The target is a DUF3224 domain-containing protein from Micromonosporaceae.

Target sequence: MTERATGTFTTAFEPLTSDDETIGRMRVRKTISGDLTGSGVAEMMSVGTAVEGSAGYVAIDRITGTLGGRQGSFVLQHFGLMARGQGTLTVSVVPDSGTGELTGLTGFFDIVNENGVHTYTFDYELS

Starting nanobody, numbered sequentially: QVQLVESGGGLVQPGRSLRLSCAASGYTGNPTYMAWYRQAPGKQRELVASIFLPDDINYADSVKGRFTISRDNGKNTVYLQMNSLKPEDTAVYYCNVNSANYWGQGTQVTVSS

Here is the predicted structure of the unmutated complex.
Amino acid sequence: MTERATGTFTTAFEPLTSDDETIGRMRVRKTISGDLTGSGVAEMMSVGTAVEGSAGYVAIDRITGTLGGRQGSFVLQHFGLMARGQGTLTVSVVPDSGTGELTGLTGFFDIVNENGVHTYTFDYELS
Amino acid sequence: QVQLVESGGGLVQPGRSLRLSCAASGYTGNPTYMAWYRQAPGKQRELVASIFLPDDINYADSVKGRFTISRDNGKNTVYLQMNSLKPEDTAVYYCNVNSANYWGQGTQVTVSS
């Protein structure tokens, strides 16, 4: 059965070294509240272009915490593109990355950033 | 060669304002991350404000409501508007762009009666 978790998170960006000045490299730390409560640590690479509103990023994001009363960890993969202001974002649970009570977790995050608030909807299943 | 130049620091009385600027040169595209950090004597460097494109803006709790970060995409310049300055805002302010490799030399802000 697909279940839904909602909540908010905050982010803290920590720059990392990069050999290419056009590639942003960041560690992103998250504090997560709501139906998923816990923390996340991600490593992200990103690039902007000479065309305003065109950019891309990828990230691997390890989450540790409690989801609907179940304790464990899992990994998210982010794939984001923006083409002249039009964006797409896919955030998926890496297959078989769940641990503890989250073993067998699958699902997708939807993330909305409005007025400085990062809101998530996580549609997930446990097998 | 990437260069970052901060400006706008100075000595001001509490309650006054300053506007910091950081001009980034040597980039061939638009940076994805631009930020202001500060370091007071005997303390670790801390984030003050950041922008991650397109619109992910973050502030330290201690400056929310008083400081505003902005950027000029056409000039690769990031600004920090600092209102209602307090003695605890005294620090060297550094800008950072894209990665840990590139930091400016810093600009001193001193808030003192």

All structures and binding outcomes here came from computational predictions, and none was measured.

The first mutant, G29F/T32W/N96F, was predicted to bind worse than the starting design. In CDR1, Trp32 gave up threonine's hydrogen bond to the target's Ser46 and spread across Ala55, Tyr57 and Met82, while neither phenylalanine found a new partner. The binder's Asn73 also lost its bond to target Glu52. No single substitution could be blamed.

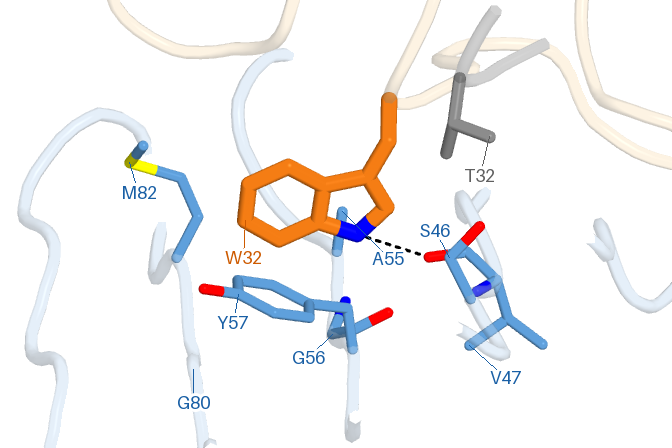
T32W, with the old side chain in gray, the new one in orange and target residues, including Ser46, Tyr57 and Met82, in blue. Each close-up shows one of several predicted models, with close polar atoms joined by dashes; the text follows the consensus of the predictions, so the two can differ.

N96P left predicted binding unchanged. Proline rested against the target's Pro15 just as this CDR3 asparagine had, suggesting that the contact did not need an amide. The starting design stayed in place.

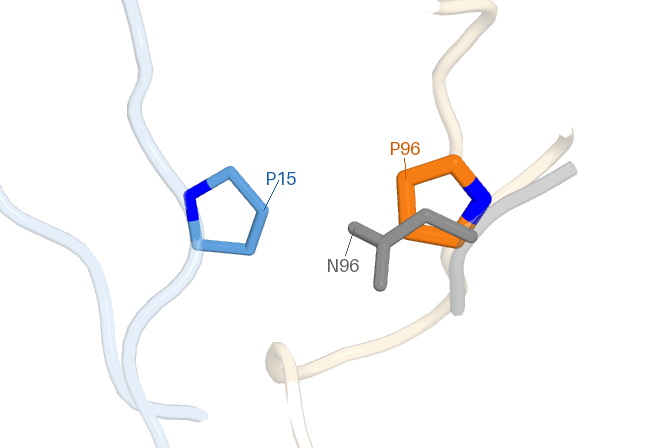
N96P beside target Pro15.

With N58E, predicted affinity increased. This CDR2 residue traded a hydrogen bond to the target's Thr11 for packing against Ala12 and a bond to the Phe13 backbone. The longer side chain may have reached this strand more comfortably. The mutant became the best design so far.

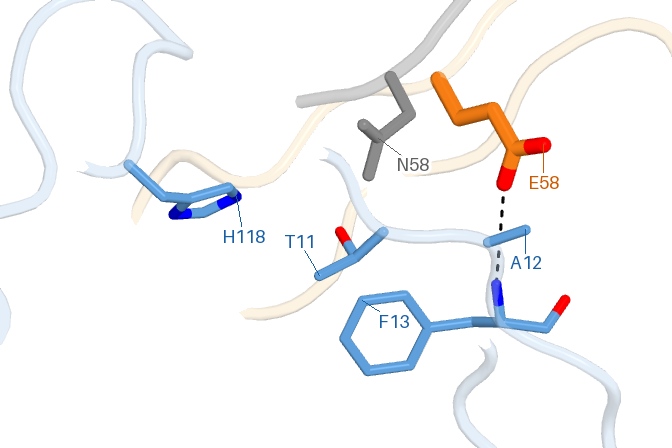
N58E with target Thr11, Ala12, Phe13 and His118.

T32V, made on that new background, was expected to reduce affinity. Valine has threonine's shape without its hydroxyl, and it kept the contact with target Val47 but lost both the hydrogen bond and the packing at Ser46. The binder's Phe52 left Ser46 too, so poorer coverage of that residue may have been the cost.

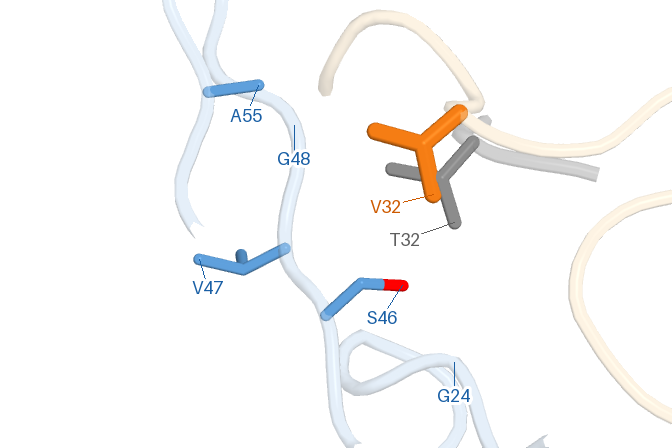
T32V near target Ser46 and Val47.

The triple mutant G26P/G29T/N98G was inferior by the score. In CDR1, Pro26 made no lasting contact, while Thr29 settled against the target's Gly48 and Thr49. In CDR3, Gly98 kept the backbone pairing with target Arg25 but lost asparagine's contacts with Glu21 and Gly24. That loss was a plausible cause, though it was not tested alone.

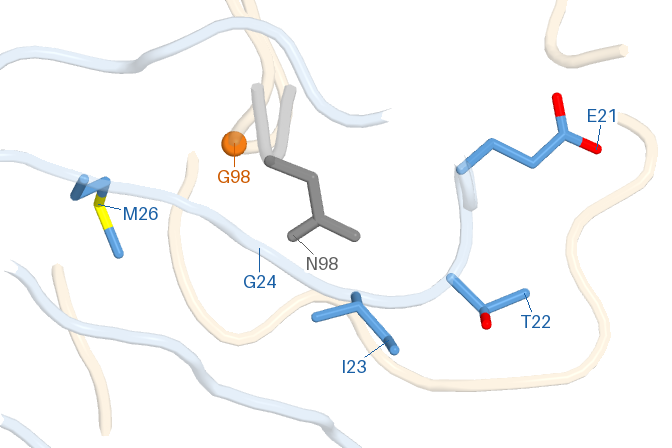
N98G with target Glu21, Gly24 and Met26.

P54L made no real difference to predicted affinity. The CDR2 proline had no consistent partner in the best design so far, whereas leucine reached the target's Gly53 and Met82. The added contact was not enough, and the substitution was not kept.

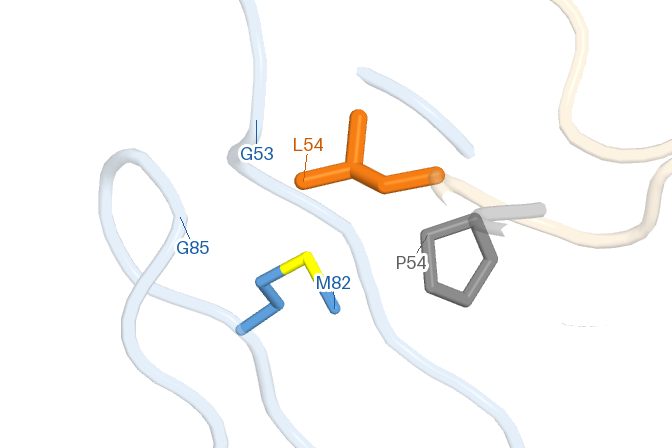
P54L with target Gly53, Met82 and Gly85.

Predicted binding was sharply reduced by T32N. Asparagine still hydrogen-bonded to the target's Ser46, but it replaced packing against Val47 with a bond to that residue's backbone. Hydrogen bonding alone was evidently insufficient here, and a compact, branched side chain may fit the strand better.

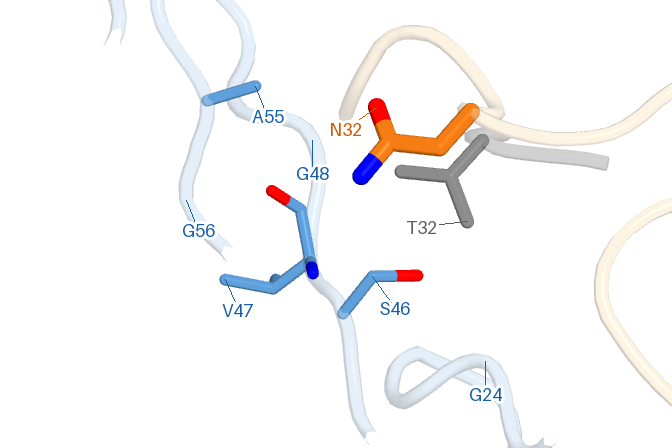
T32N among target Ser46, Val47 and Ala55.

D56W was predicted to bind about as well as the best design so far. The CDR2 aspartate had hydrogen-bonded to the target's His118, while tryptophan covered Phe9, Thr11, Phe13, Ile111, Asn113 and His118. Binder Glu58 lost its bond to the target's Phe13 backbone, possibly offsetting the broader packing. Aspartate stayed.

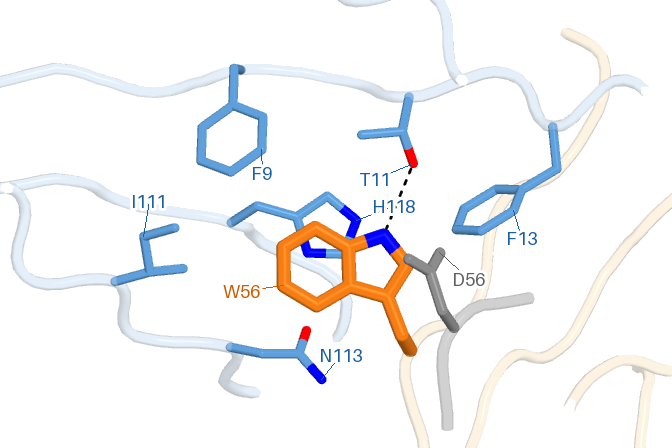
D56W with target Phe9, Phe13, Ile111 and His118.

After Y33N, predicted binding was unchanged. The CDR1 tyrosine had lain against the target's Phe13 and Met26, and asparagine touched only Met26. Meanwhile, binder Tyr37 gained a bond to the Phe13 backbone, and binder Leu47 and Phe52 reached target Ala12 and Tyr57. The large ring seemed dispensable, though it remained for now.

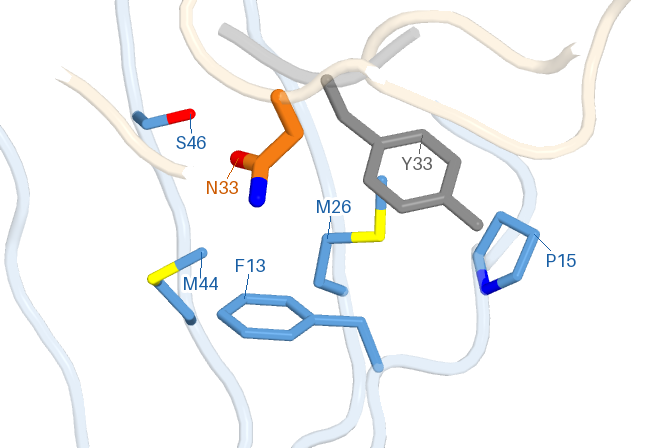
Y33N near target Phe13 and Met26.

N30T neither raised nor lowered predicted affinity. Both residues made the same hydrogen bonds from CDR1 to the target's Thr49 backbone. One of these joined main chain to main chain, which may explain the tolerance. Asn30 was retained.

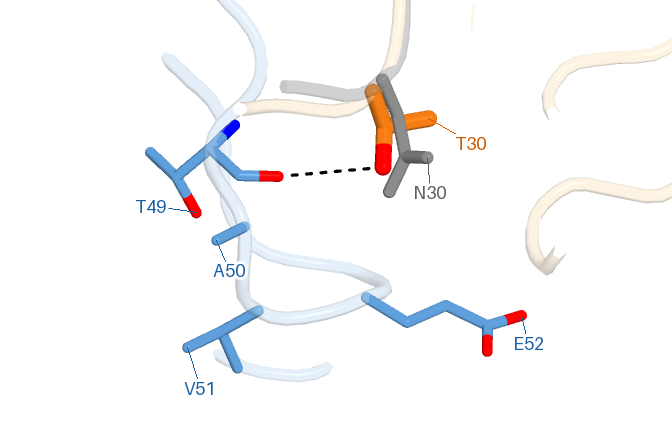
N30T beside target Thr49 and Ala50.

Y33V was superior by the score and was carried forward alongside N58E. Valine packed on both Phe13 and Met26 of the target, and the binder's Tyr37, Leu47 and Phe52 gained the same contacts as with Y33N. The comparison suggested that a smaller residue let its neighbors settle in, while a nonpolar one also preserved the hydrophobic contact with Phe13.

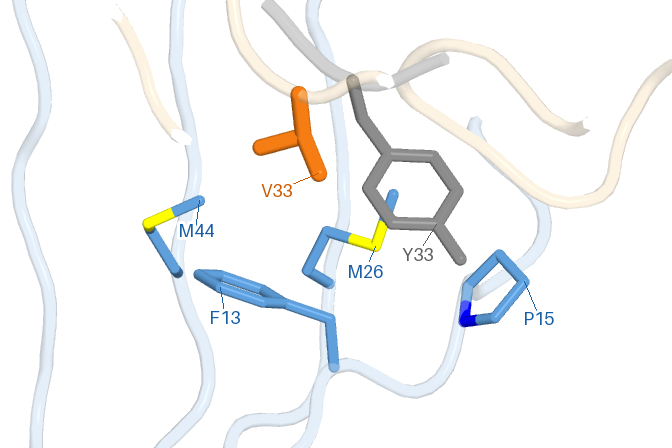
Y33V with target Phe13, Pro15, Met26 and Met44.

Adding G29L had no clear effect on predicted binding. Glycine had only grazed the target's Gly48, Thr49 and Ala50, and leucine packed against all three plus Thr22. There was room for a side chain, but filling it was not enough to displace the best design so far.

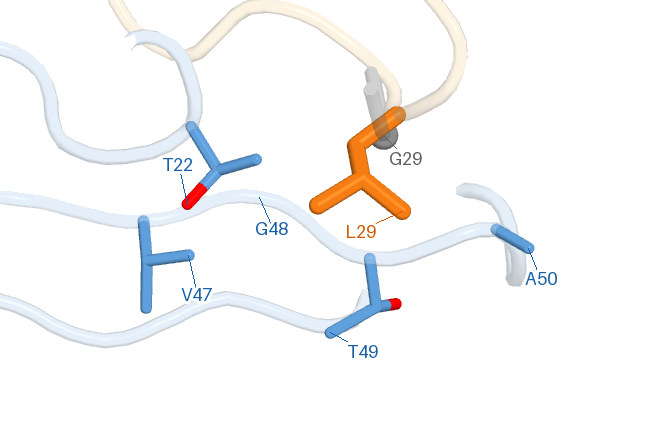
G29L with target Thr22, Gly48, Thr49 and Ala50.

N30F also left predicted affinity where it was, and was set aside. Phenylalanine kept the main-chain pairing with target Thr49 and exchanged the other hydrogen bond for packing against Glu52 and Gly53. As with threonine, the backbone appeared to matter more than the side chain.

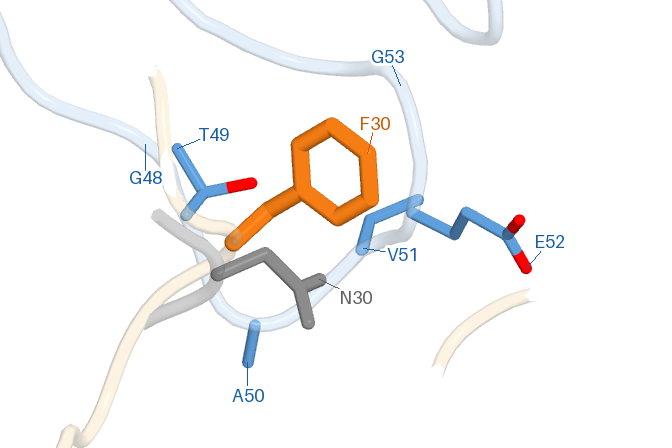
N30F near target Thr49, Glu52 and Gly53.

Predicted affinity decreased with V33L/L53V/S99L. Leu33 touched the same target residues as valine had, Val53 in CDR2 packed on the target's Gly53, Ala55 and Met82, and Leu99 in CDR3 met Ser18, Glu21 and Gly24. Binder Asn101 lost its packing on Ser18. Crowding or a greasy side chain on a polar loop might have hurt, but the contacts did not single out a cause.

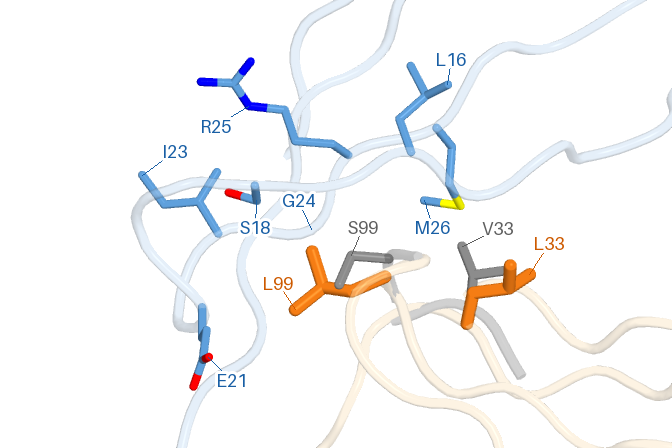
S99L and V33L with target Ser18, Glu21, Gly24 and Met26.

The combination G29L/T32V/P54L was predicted to bind better and became the best design so far. Leu29 packed on the target's Gly48 and Thr49, and Leu54 added Gly53 to proline's contact with Met82. Val32 again gave up the hydrogen bond to Ser46, but this time packed on both Ser46 and Val47. Binder Asn30 and Leu53 also gained contacts with target Ala50 and Met82, respectively. None of the three substitutions had helped alone, so the gain may have depended on their working together or on Val33, which was absent when T32V and P54L were first tried.

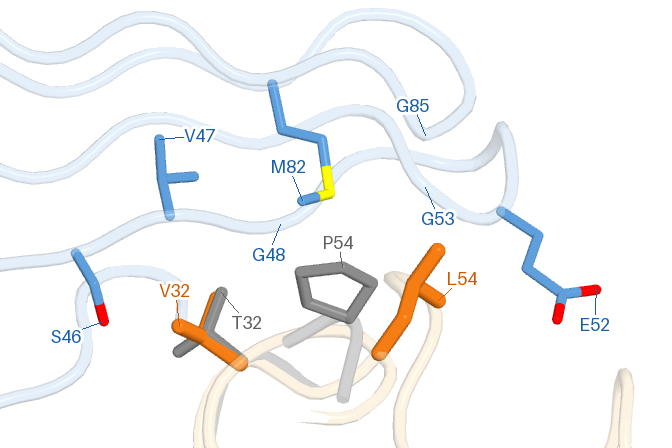
T32V and P54L with target Ser46, Val47, Gly53 and Met82.

With E58Q, predicted binding held steady. By now Glu58 packed on the target's Thr10 and hydrogen-bonded to His118, whereas glutamine bonded to the backbones of Thr11 and Gly116 and leaned on His118. Glutamate was kept, but its length and polarity seemed more important than its charge.

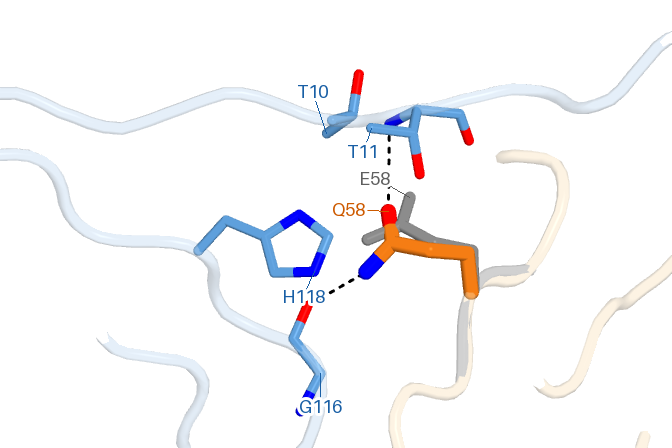
E58Q with target Thr10, Thr11, Gly116 and His118.

D55R was level by the score and was not adopted. The CDR2 aspartate had only brushed the target's Asn113, and arginine reached the Gly85 backbone instead. Tolerance of a charge reversal suggested a peripheral position.

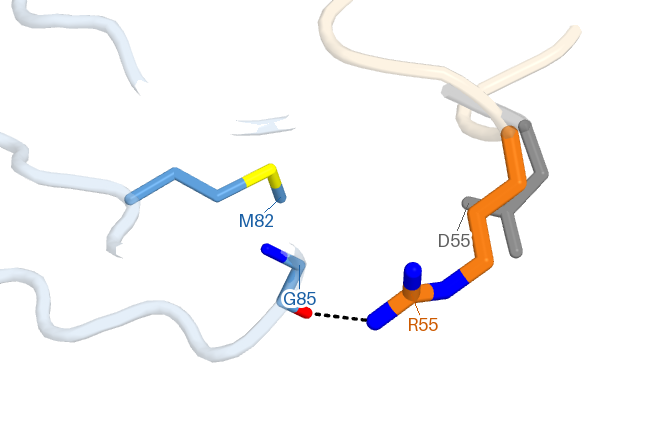
D55R near target Met82 and Gly85.

N101H was expected to reduce affinity. Histidine preserved asparagine's contacts with the target's Ser18 and added packing on Glu21, but binder Asn98 lost its backbone pairing with target Arg25. The bulkier ring may have nudged CDR3 out of position.

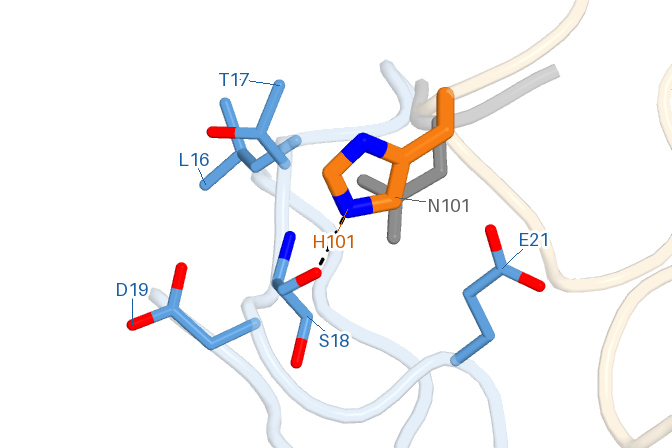
N101H with target Thr17, Ser18 and Glu21.

The best design overall carried G29L/T32V/Y33V/P54L/N58E. It was predicted to bind far better than the starting nanobody, with a confidently modelled interface.

Final sequence: QVQLVESGGGLVQPGRSLRLSCAASGYTLNPVVMAWYRQAPGKQRELVASIFLLDDIEYADSVKGRFTISRDNGKNTVYLQMNSLKPEDTAVYYCNVNSANYWGQGTQVTVSS

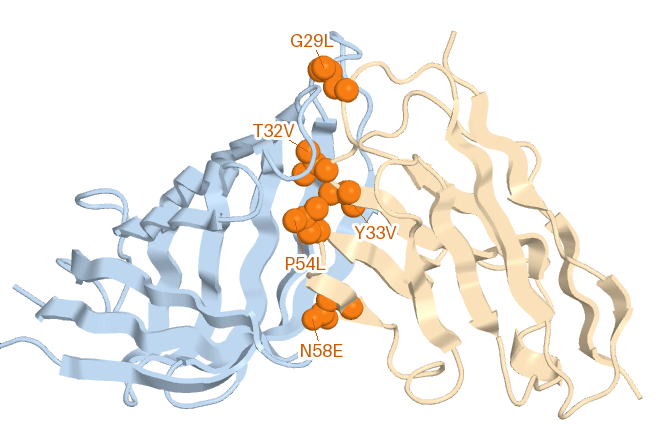
The final complex, with the target in pale blue, the binder in pale orange and the side chains that differ from the start as orange spheres.

Against this target, the predictions favored compact, branched side chains over the central strands. Valine at binder position 33 suited the target's Phe13 and Met26, next to the binder's Phe52. At position 32, the favored residues packed on both Ser46 and Val47 of the target: threonine at first, and valine once Val33, Leu29 and Leu54 were present. Those leucines, covering target Thr49 and Met82, were favored only as part of that combination. Position 58 preferred a long polar side chain, glutamate or glutamine, near the target's Thr10, Thr11 and His118.

The modelled interface also rested on hydrogen bonds to the target's backbone, from binder Asn30 to Thr49, Tyr37 to Phe13, Asn98 to Arg25, Ala100 to Leu16 and Asn101 to Ser18. The predictions argued for preserving these and for avoiding asparagine at 32 and histidine at 101. Binder positions 30, 55 and 56 accepted larger side chains without a predicted gain, so extra contact alone was a poor guide.